Mutations in a minibinder against HypA

The target is hydrogenase maturation factor HypA from Lolliginicoccus.

Target sequence: MHELAITESIVDAVCEHAAGRRVRSVQVEIGALCAVVPDAMHFCFDLATAGTIADGAALDLDIITARARCKACDREFVLVDMILLCDCGSADVDVITGREMCIKSMKVG

Starting binder sequence: QSREEKMIKKYIDFLRKKLSKEYKEDVEVEEKGWQKVKDKNGKIIDVYIAKFFDKKGVEIAKLNINEDGGFAIEDKDGKEIARSSDYPQ

In silico complex, binder last:
Amino acid sequence: MHELAITESIVDAVCEHAAGRRVRSVQVEIGALCAVVPDAMHFCFDLATAGTIADGAALDLDIITARARCKACDREFVLVDMILLCDCGSADVDVITGREMCIKSMKVG
Amino acid sequence: QSREEKMIKKYIDFLRKKLSKEYKEDVEVEEKGWQKVKDKNGKIIDVYIAKFFDKKGVEIAKLNINEDGGFAIEDKDGKEIARSSDYPQ
């Protein structure tokens, strides 16, 4: 399961970094190209934190817009439908953002 | 028990506890088990179904889990409140 595996990894890192302190909230950046469903992320996060020092913590989920740069025409553009294709017809693009999977911040105490 | 069955029980137990807190009462679970249902294309698929009830016997939630471990949850009004990326419509 995609969302559960991601949230389990996040919770493991959160609990390790918390060093025994209660976790009140976690801000997570997830790139749009990771294709997570936000409601499923919240459900799975609550499941994964149950019984840990992060139990009851709020998840602030920030979906990062996917952006790419075309090598053929040098345009930067937003990847709306997860299709790595420039309007010029070239598929030779570099992904600038949209693949993030990181903990931005935690509030403890 | 298989890893799949352990995962299903984990989802059921978590949702039962979550609903019990929300409704401030013990929530009854009826596991329908694996059921054959038709997807939107008419294909027969296997879905594990568990239904959740208040103390008056009113259905308050339904959990659906497919063979891929994807899930969908419906509230008391039949409204979808969560669907994982691996549970297609």
């Amino acid at each position: 399961m995609h969302e559960l595996a991601i949230t389990e990894s996040i919770v493991d890192a959160v609990c390790e970094h918390a060093a025994g302190r209660r976790v009140r909230s976690v801000q997570v950046e997830i790139g749009a190209l990771c294709a997570v469903v936000p409601d499923a992320m919240h459900f799975c996060f609550d499941l994964a934190t149950a019984g840990t020092i992060a139990d009851g913590a709020a998840l602030d989920l920030d979906i990062i817009t996917a952006r790419a740069r075309c090598k053929a025409c040098d345009r930067e553009f937003v990847l709306v439908d997860m299709i790595l294709l420039c309007d010029c017809g070239s598929a030779d693009v570099d992904v600038i953002t949209g693949r993030e999977m990181c903990i931005k911040s935690m509030k403890v105490g | 028990q298989s890893r799949e069955e352990k995962m299903i029980k984990k989802y059921i137990d978590f949702l039962r506890k979550k609903l019990s807190k929300e409704y401030k009462e013990d929530v009854e679970v009826e596991e329908k088990g694996w059921q054959k249902v038709k997807d939107k294309n008419g294909k027969i698929i296997d879905v594990y179904i568990a239904k959740f009830f208040d103390k008056k016997g009113v259905e308050i939630a339904k959990l659906n889990i497919n063979e891929d471990g994807g899930f969908a949850i419906e509230d008391k009004d039949g409204k979808e409140i969560a669907r994982s990326s691996d549970y297609p419509q």

All structures here are computed, not measured, and so is every verdict on whether a mutation helps binding, hurts it or leaves it alone.

1. The first design carries S84W, in a binder loop where the serine only grazes target E3, V37 and A40. Computed binding goes down sharply relative to the starting binder, our initial reference, and the complex can no longer be modelled with confidence. A serine that close to the target probably leaves too little room for an indole ring.

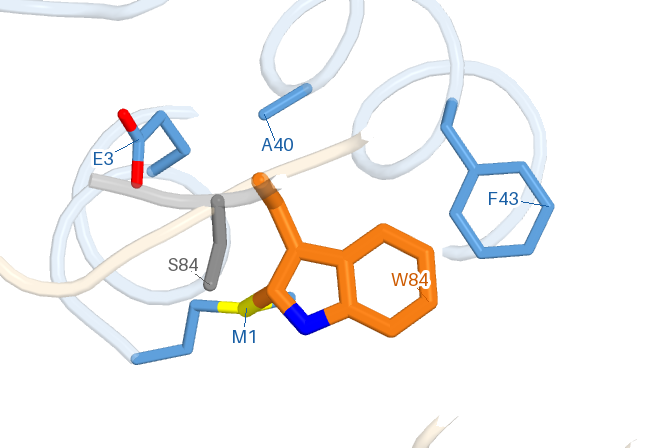
S84W near target M1, E3, A40 and F43, with the old side chain in gray, the new one in orange and target residues in blue. Here and below, any dashes link polar atoms that lie close in one sampled model; some don't hold up in repeat predictions, and the text doesn't count them.

2. L19M changes a leucine in the binder's first helix that has no consistent contact with the target. The mutation is predicted to weaken binding, and no reliable pose emerges. Interface contacts do not explain this, though the leucine may help hold the binder's own fold together.

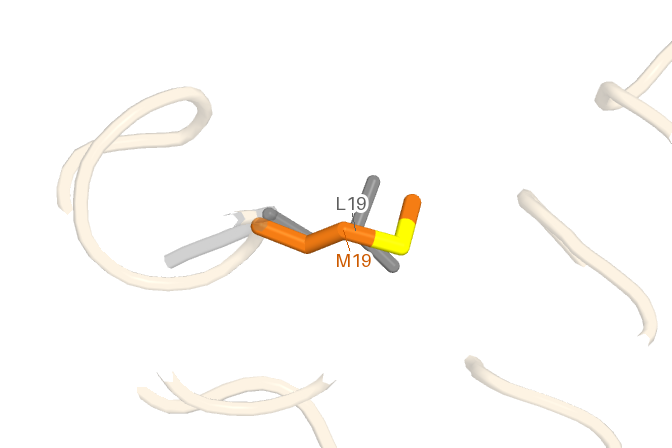
The L19M site, with no target residue near enough to draw.

3. S85W replaces a loop serine that hydrogen bonds to target E3, including through the backbone. Predicted binding is essentially unchanged, and the reference keeps its serine. The tryptophan finds no lasting partner, and binder D86 no longer sits close to the like charge of E3. Either the hydrogen bonds are worth little, or relief of that repulsion offsets their loss.

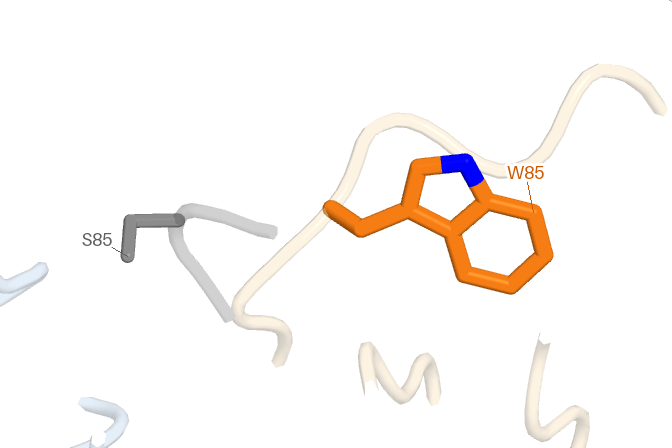
S85W, with the old binder superposed on the new pose and no target residue within drawing range.

4. F71V alters the binder's fourth strand, where the phenylalanine rests against A40, F43 and C44 on a target helix. It is predicted to be strongly deleterious, leaving the docking uncertain. Valine is hydrophobic but short, and in this background it presumably cannot fill the space the ring occupied.

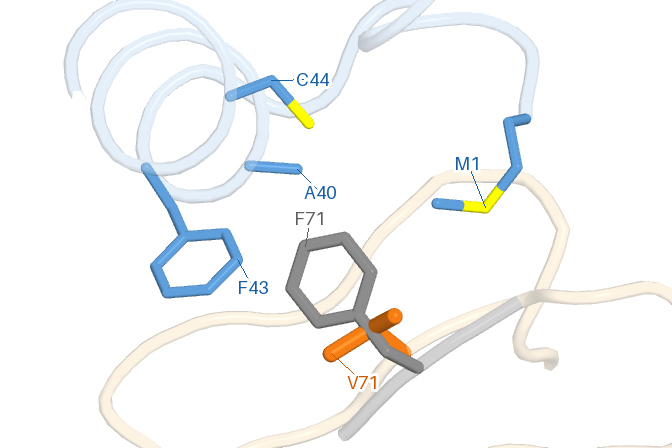
F71V beside target M1, A40, F43 and C44.

5. On the same strand, G69A adds a methyl group to a glycine that just brushes target M1. Computed binding goes down, with no dependable pose to inspect. The methyl might crowd the target's N-terminus, or the binder's backbone may prefer a conformation that glycine adopts most easily.

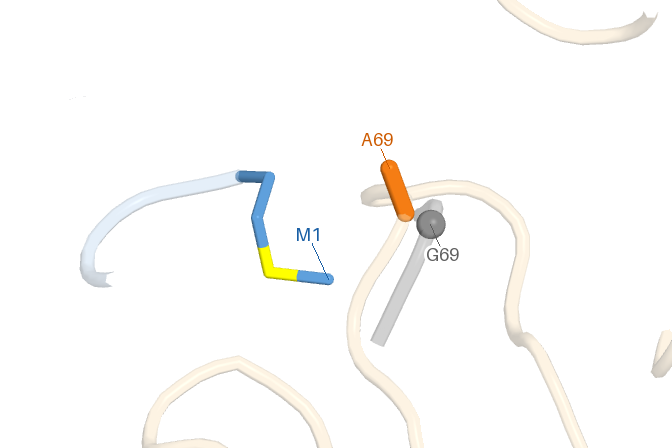
G69A next to target M1.

6. This design combines G69M, at the glycine near target M1, with S85E, at the serine that hydrogen bonds to target E3. Predicted binding is greatly reduced, and the binder cannot be placed with confidence. The glutamate would bring another negative charge toward E3, alongside binder D86. But even alanine is unfavorable at position 69, so either mutation could be responsible.

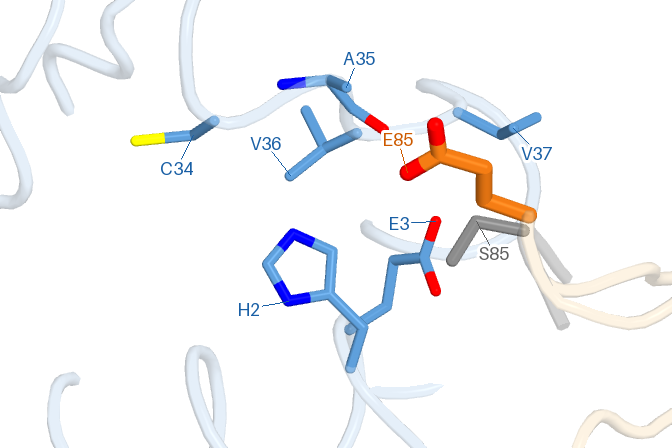
S85E with target H2, E3, C34, A35, V36 and V37.

7. Y11V shortens a residue in the binder's first helix that lies against target F43 and L47. The mutation is predicted to strengthen binding, and this design becomes the reference. The valine keeps the contact with F43 and gives up L47. Lost contact is hardly an explanation for a gain, but a compact side chain may let the helix settle against the target more comfortably than tyrosine does.

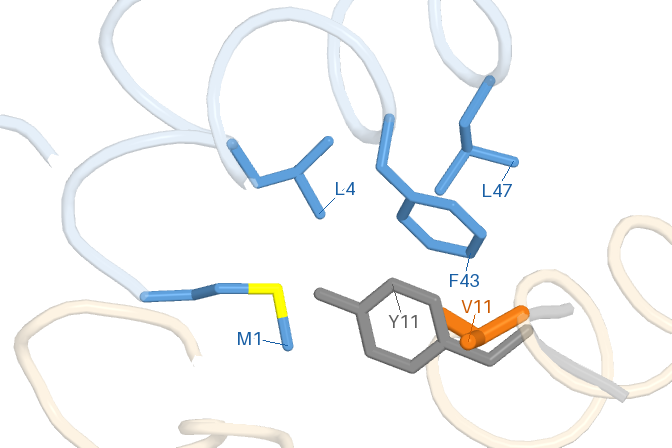
Y11V among target M1, L4, F43 and L47.

8. G69F and S85G come together, replacing the glycine that skims target M1 and the serine bonded to target E3. Computed binding goes down, so neither is kept. F69 forms a backbone-to-backbone hydrogen bond with M1, while G85 retains only the backbone bond to E3. Elsewhere, binder M7 meets M1, K10 pairs with target E8, and D86 is no longer near E3. These changes look mostly favorable and do not account for the result. Every design lacking G69 has fared worse, which hints at a backbone preference, although the two mutations here cannot be separated.

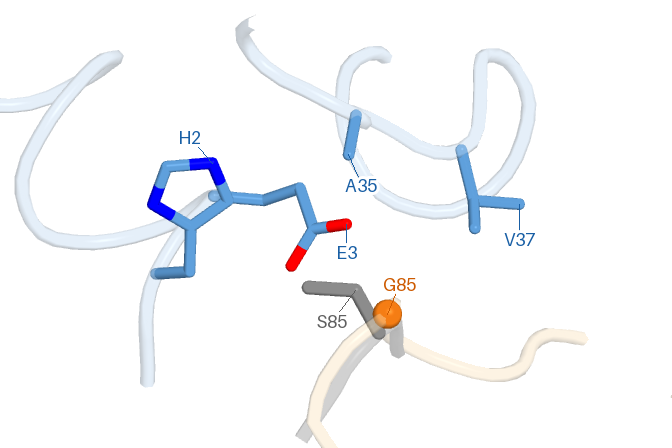
S85G with target H2, E3, A35 and V37.

9. E4M swaps a glutamate near the start of the binder's first helix, where it has no regular partner on the target. Predicted binding is improved, and M4 joins V11 in the reference. The methionine makes no stable contact either, but binder M7, a helical turn along, now packs against target M1. The benefit is probably indirect, through a small adjustment of the helix or the removal of a negative charge from a binder facing an acidic surface.

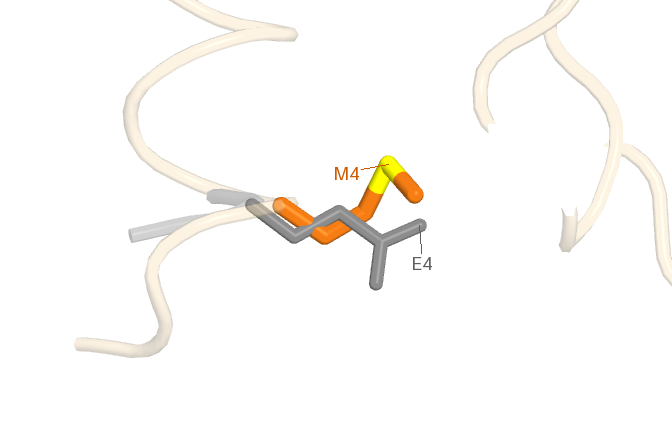
The E4M site, with no target residue close enough to show.

10. The next design pairs F14H with D86H. F14, on the binder's first helix, lies across target F43, D46, L47 and A50. D86, in the loop, hydrogen bonds to the backbone of target M1 and H2 while sitting near E3. The pair is predicted to weaken binding severely. H14 still reaches F43, D46 and L47 and hydrogen bonds to the L47 backbone, but loses A50. H86 rests against H2 without the aspartate's hydrogen bonds, while binder L15 picks up F43 and F71 picks up M1. A polar ring on a largely hydrophobic patch could be costly, as could losing the bonds to the N-terminus, and this design cannot tell us which matters more.

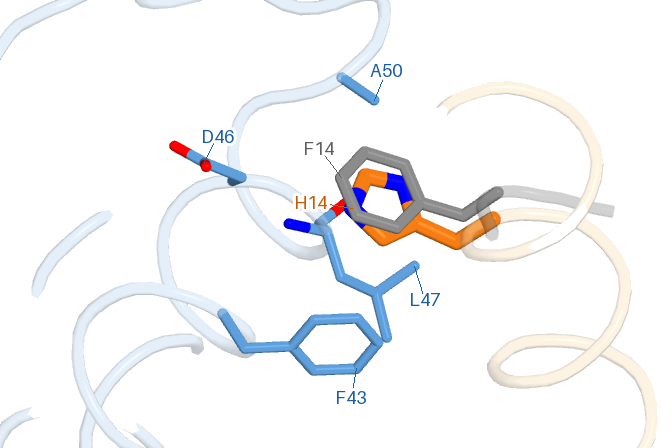
F14H against target F43, D46, L47 and A50.

11. F14L changes that same phenylalanine over target F43, D46, L47 and A50, while R83D reverses the charge of a fifth-strand residue in marginal contact with target V37 and A40. Computed binding falls steeply, and there is no trustworthy pose. Leucine may cover the patch less well than a flat ring, and the new aspartate may be repelled by acidic target residues such as D39. Neither effect is isolated.

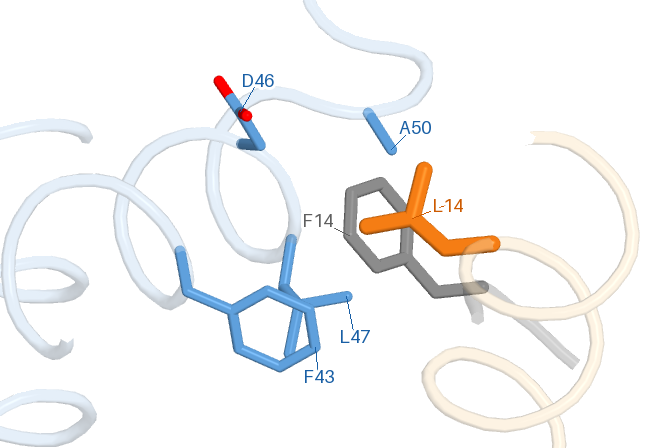
F14L with target F43, D46, L47 and A50.

12. I81L is a conservative exchange on the binder's fifth strand, where the isoleucine is only just in touch with target D39. It is predicted to be neutral and is not carried forward. Leucine makes the same glancing contact, so this edge of the interface seems indifferent to the branching of the side chain.

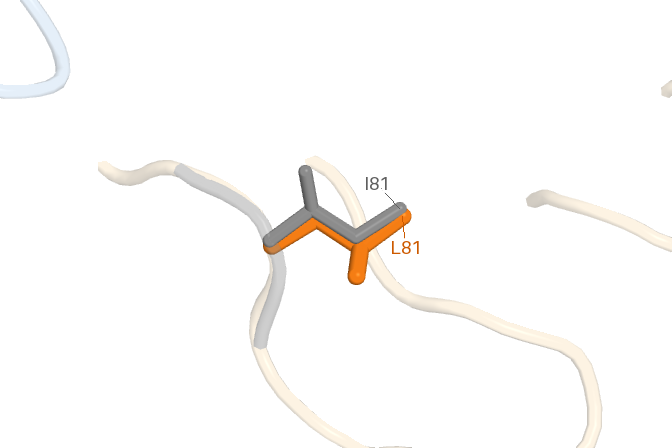
The I81L site, with no target residue inside the drawing distance.

13. I73L makes the same exchange on the fourth strand, where the isoleucine packs against target F43. Predicted binding is reduced, and I73 stays. The leucine has no persistent contact with the target. With the volume unchanged, shape is the likely cause: isoleucine's β-branch suits a strand and apparently places its carbons where they can meet the F43 ring.

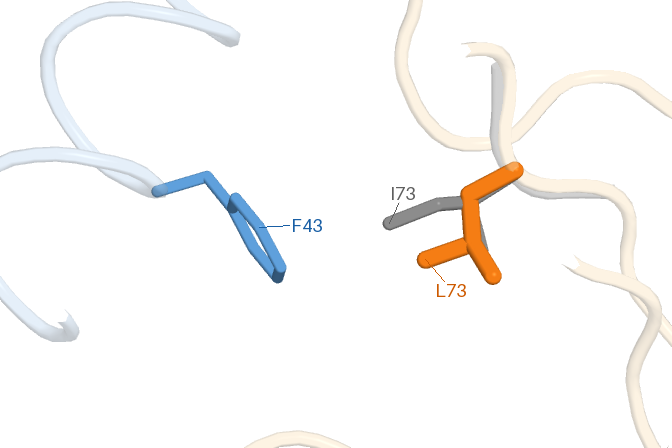
I73L beside target F43.

14. K10R replaces a lysine on the binder's first helix that, in the current reference, only lightly touches target L47. Computed binding goes up, and the reference now includes R10. The arginine forms a salt bridge with target E8 and packs against L47. Lysine makes these contacts in some earlier models, including the starting one, but not consistently. Arginine's longer reach and broad guanidinium group probably make both easier to hold at once.

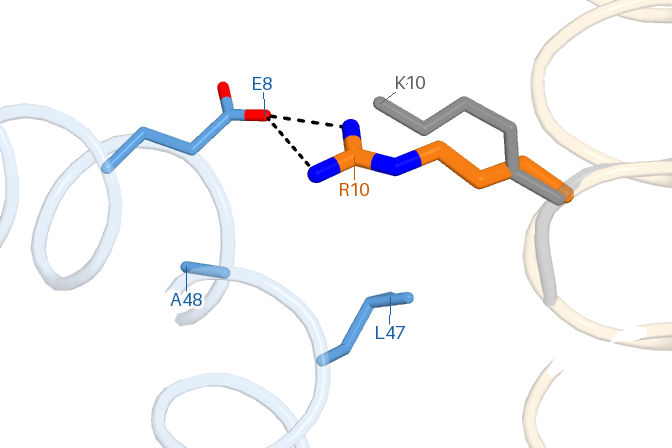
K10R with target E8, L47 and A48.

15. Here L15H alters a first-helix leucine at the fringe of target F43, and F71M replaces the strand phenylalanine that sits on target A40, F43 and C44. Together they are predicted to be highly deleterious, and the modelled pose is unreliable. Histidine may put polar atoms where the binder's helix needs hydrophobic packing, and methionine has less bulk than the ring it replaces. This design alone cannot divide the blame.

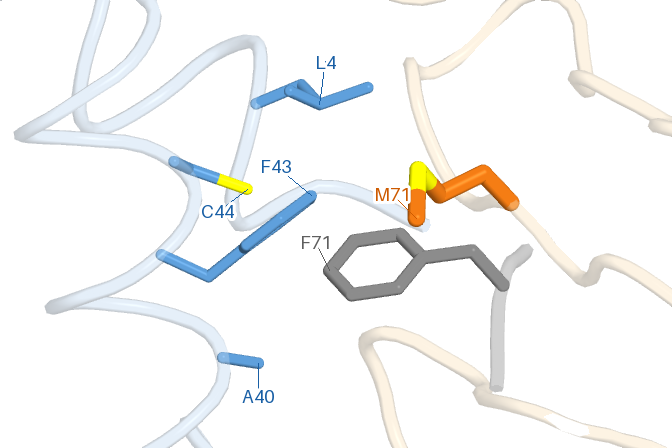
F71M among target L4, A40, F43 and C44.

16. A82G removes the methyl group from a fifth-strand alanine that grazes target D39. The mutation is predicted to weaken binding and is dropped. Glycine makes no steady contact with the target. Since the lost contact is so slight, part of the cost may come from glycine loosening the strand.

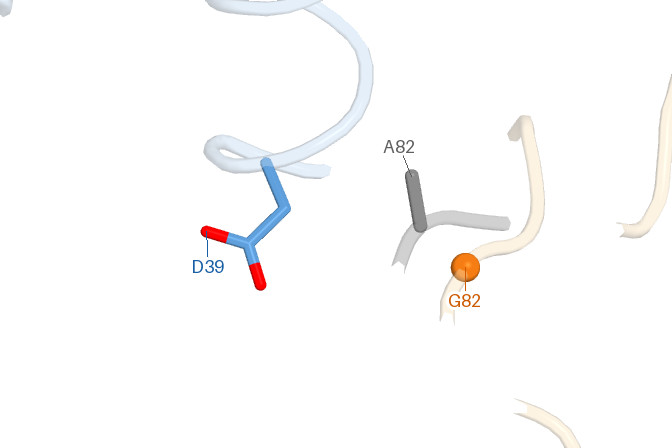
A82G next to target D39.

17. This design combines F71M, at the ring that contacts target A40, F43 and C44, with A82V, at the alanine bordering target D39. Predicted binding is improved, and both mutations enter the reference. M71 packs against M1 and F43, V82 takes up A40 and F43, and binder S84 now meets M1 as well. The two strands seem to share the surface differently, with valine covering A40 as methionine turns toward the N-terminus. Neither mutation is tested alone, so the gain belongs to the pair. Methionine is evidently acceptable at 71 in this setting, suggesting that design 15 suffers from L15H or from the absence of V82.

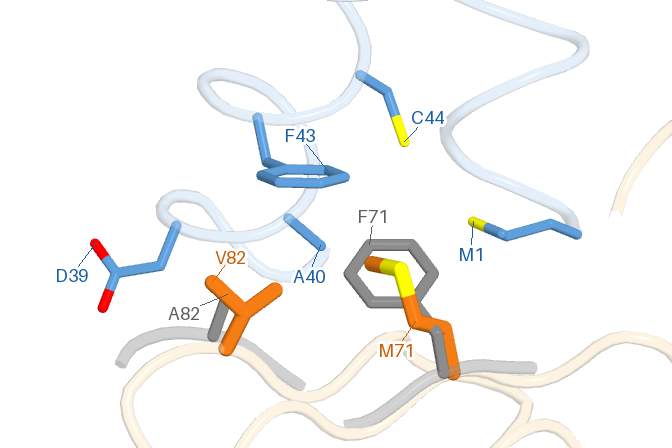
F71M and A82V with target M1, D39, A40, F43 and C44.

18. F14W enlarges the binder ring that spans target F43, D46, L47 and A50. Computed binding goes down, and the reference retains F14. Tryptophan keeps F43, D46 and L47 but loses A50, as histidine does. This is the only mutation at 14 made on its own, and it suggests that the patch matches a phenyl ring and has no use for extra aromatic area.

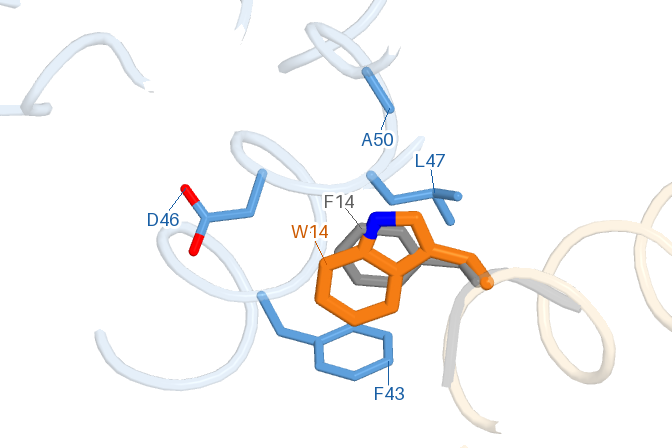
F14W over target F43, D46, L47 and A50.

19. M71I puts a branched side chain in place of the methionine that contacts target M1 and F43. Predicted binding is about the same, so M71 remains. Isoleucine keeps both partners, although binder M7 loses its contact with M1. With V82 present, position 71 appears to accept either of these medium-sized hydrophobic residues. The failure of valine in design 4 may reflect its smaller size, the alanine then at 82, or both.

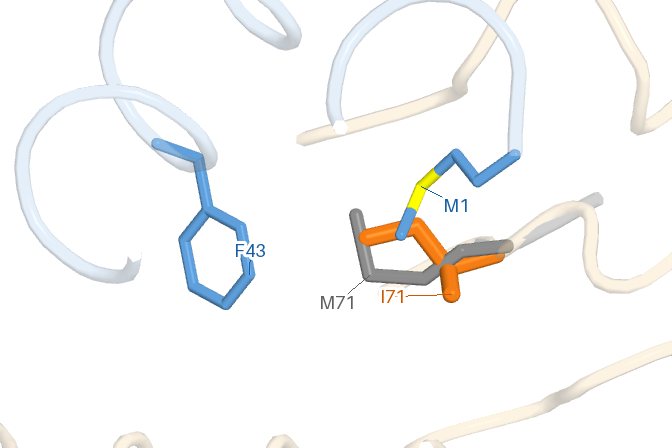
M71I between target M1 and F43.

The best design overall is design 17, carrying E4M, K10R, Y11V, F71M and A82V. Its interface is modelled with confidence, and its predicted binding is far better than that of the starting binder.

Final binder sequence: QSRMEKMIKRVIDFLRKKLSKEYKEDVEVEEKGWQKVKDKNGKIIDVYIAKFFDKKGVEIAKLNINEDGGMAIEDKDGKEIVRSSDYPQ

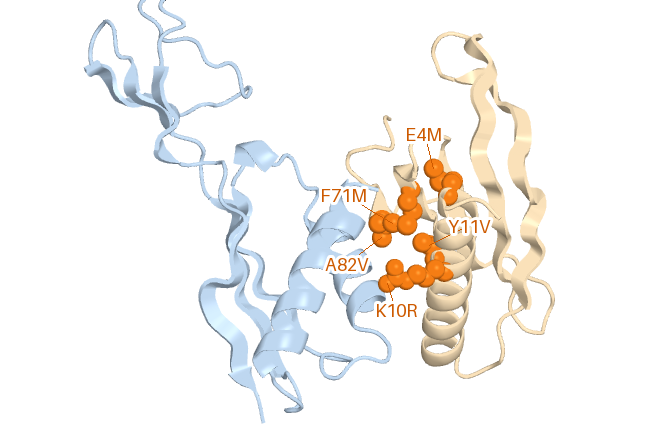
The final complex, with the target in pale blue, the binder in pale orange and the side chains that differ from the start as orange spheres.

The predictions favor a binder that surrounds target F43 with well-fitted hydrophobic side chains, drawn from both its first helix and its strands. On the helix, that means a compact valine at 11 and phenylalanine at 14, which also covers target D46, L47 and A50. On the strands, it means isoleucine at 73, and methionine or isoleucine at 71 together with valine at 82.

Around this core, the models favor arginine at binder position 10, bridging to target E8 while lying against L47, and methionine over glutamate at 4, apparently for indirect reasons. Target M1 is held by binder M7, M71, S84 and D86, and D86 also hydrogen bonds to the H2 backbone. The bonds from binder S85 to target E3 appear dispensable, and position 81 tolerates leucine.

The predictions argue against tryptophan at 14 or 84, valine at 71 with alanine at 82, glycine at 82, leucine at 73, methionine at 19 and replacing G69. Histidines at 14, 15 or 86 and acidic residues at 83 or 85 also look unpromising, though each is seen only alongside another mutation.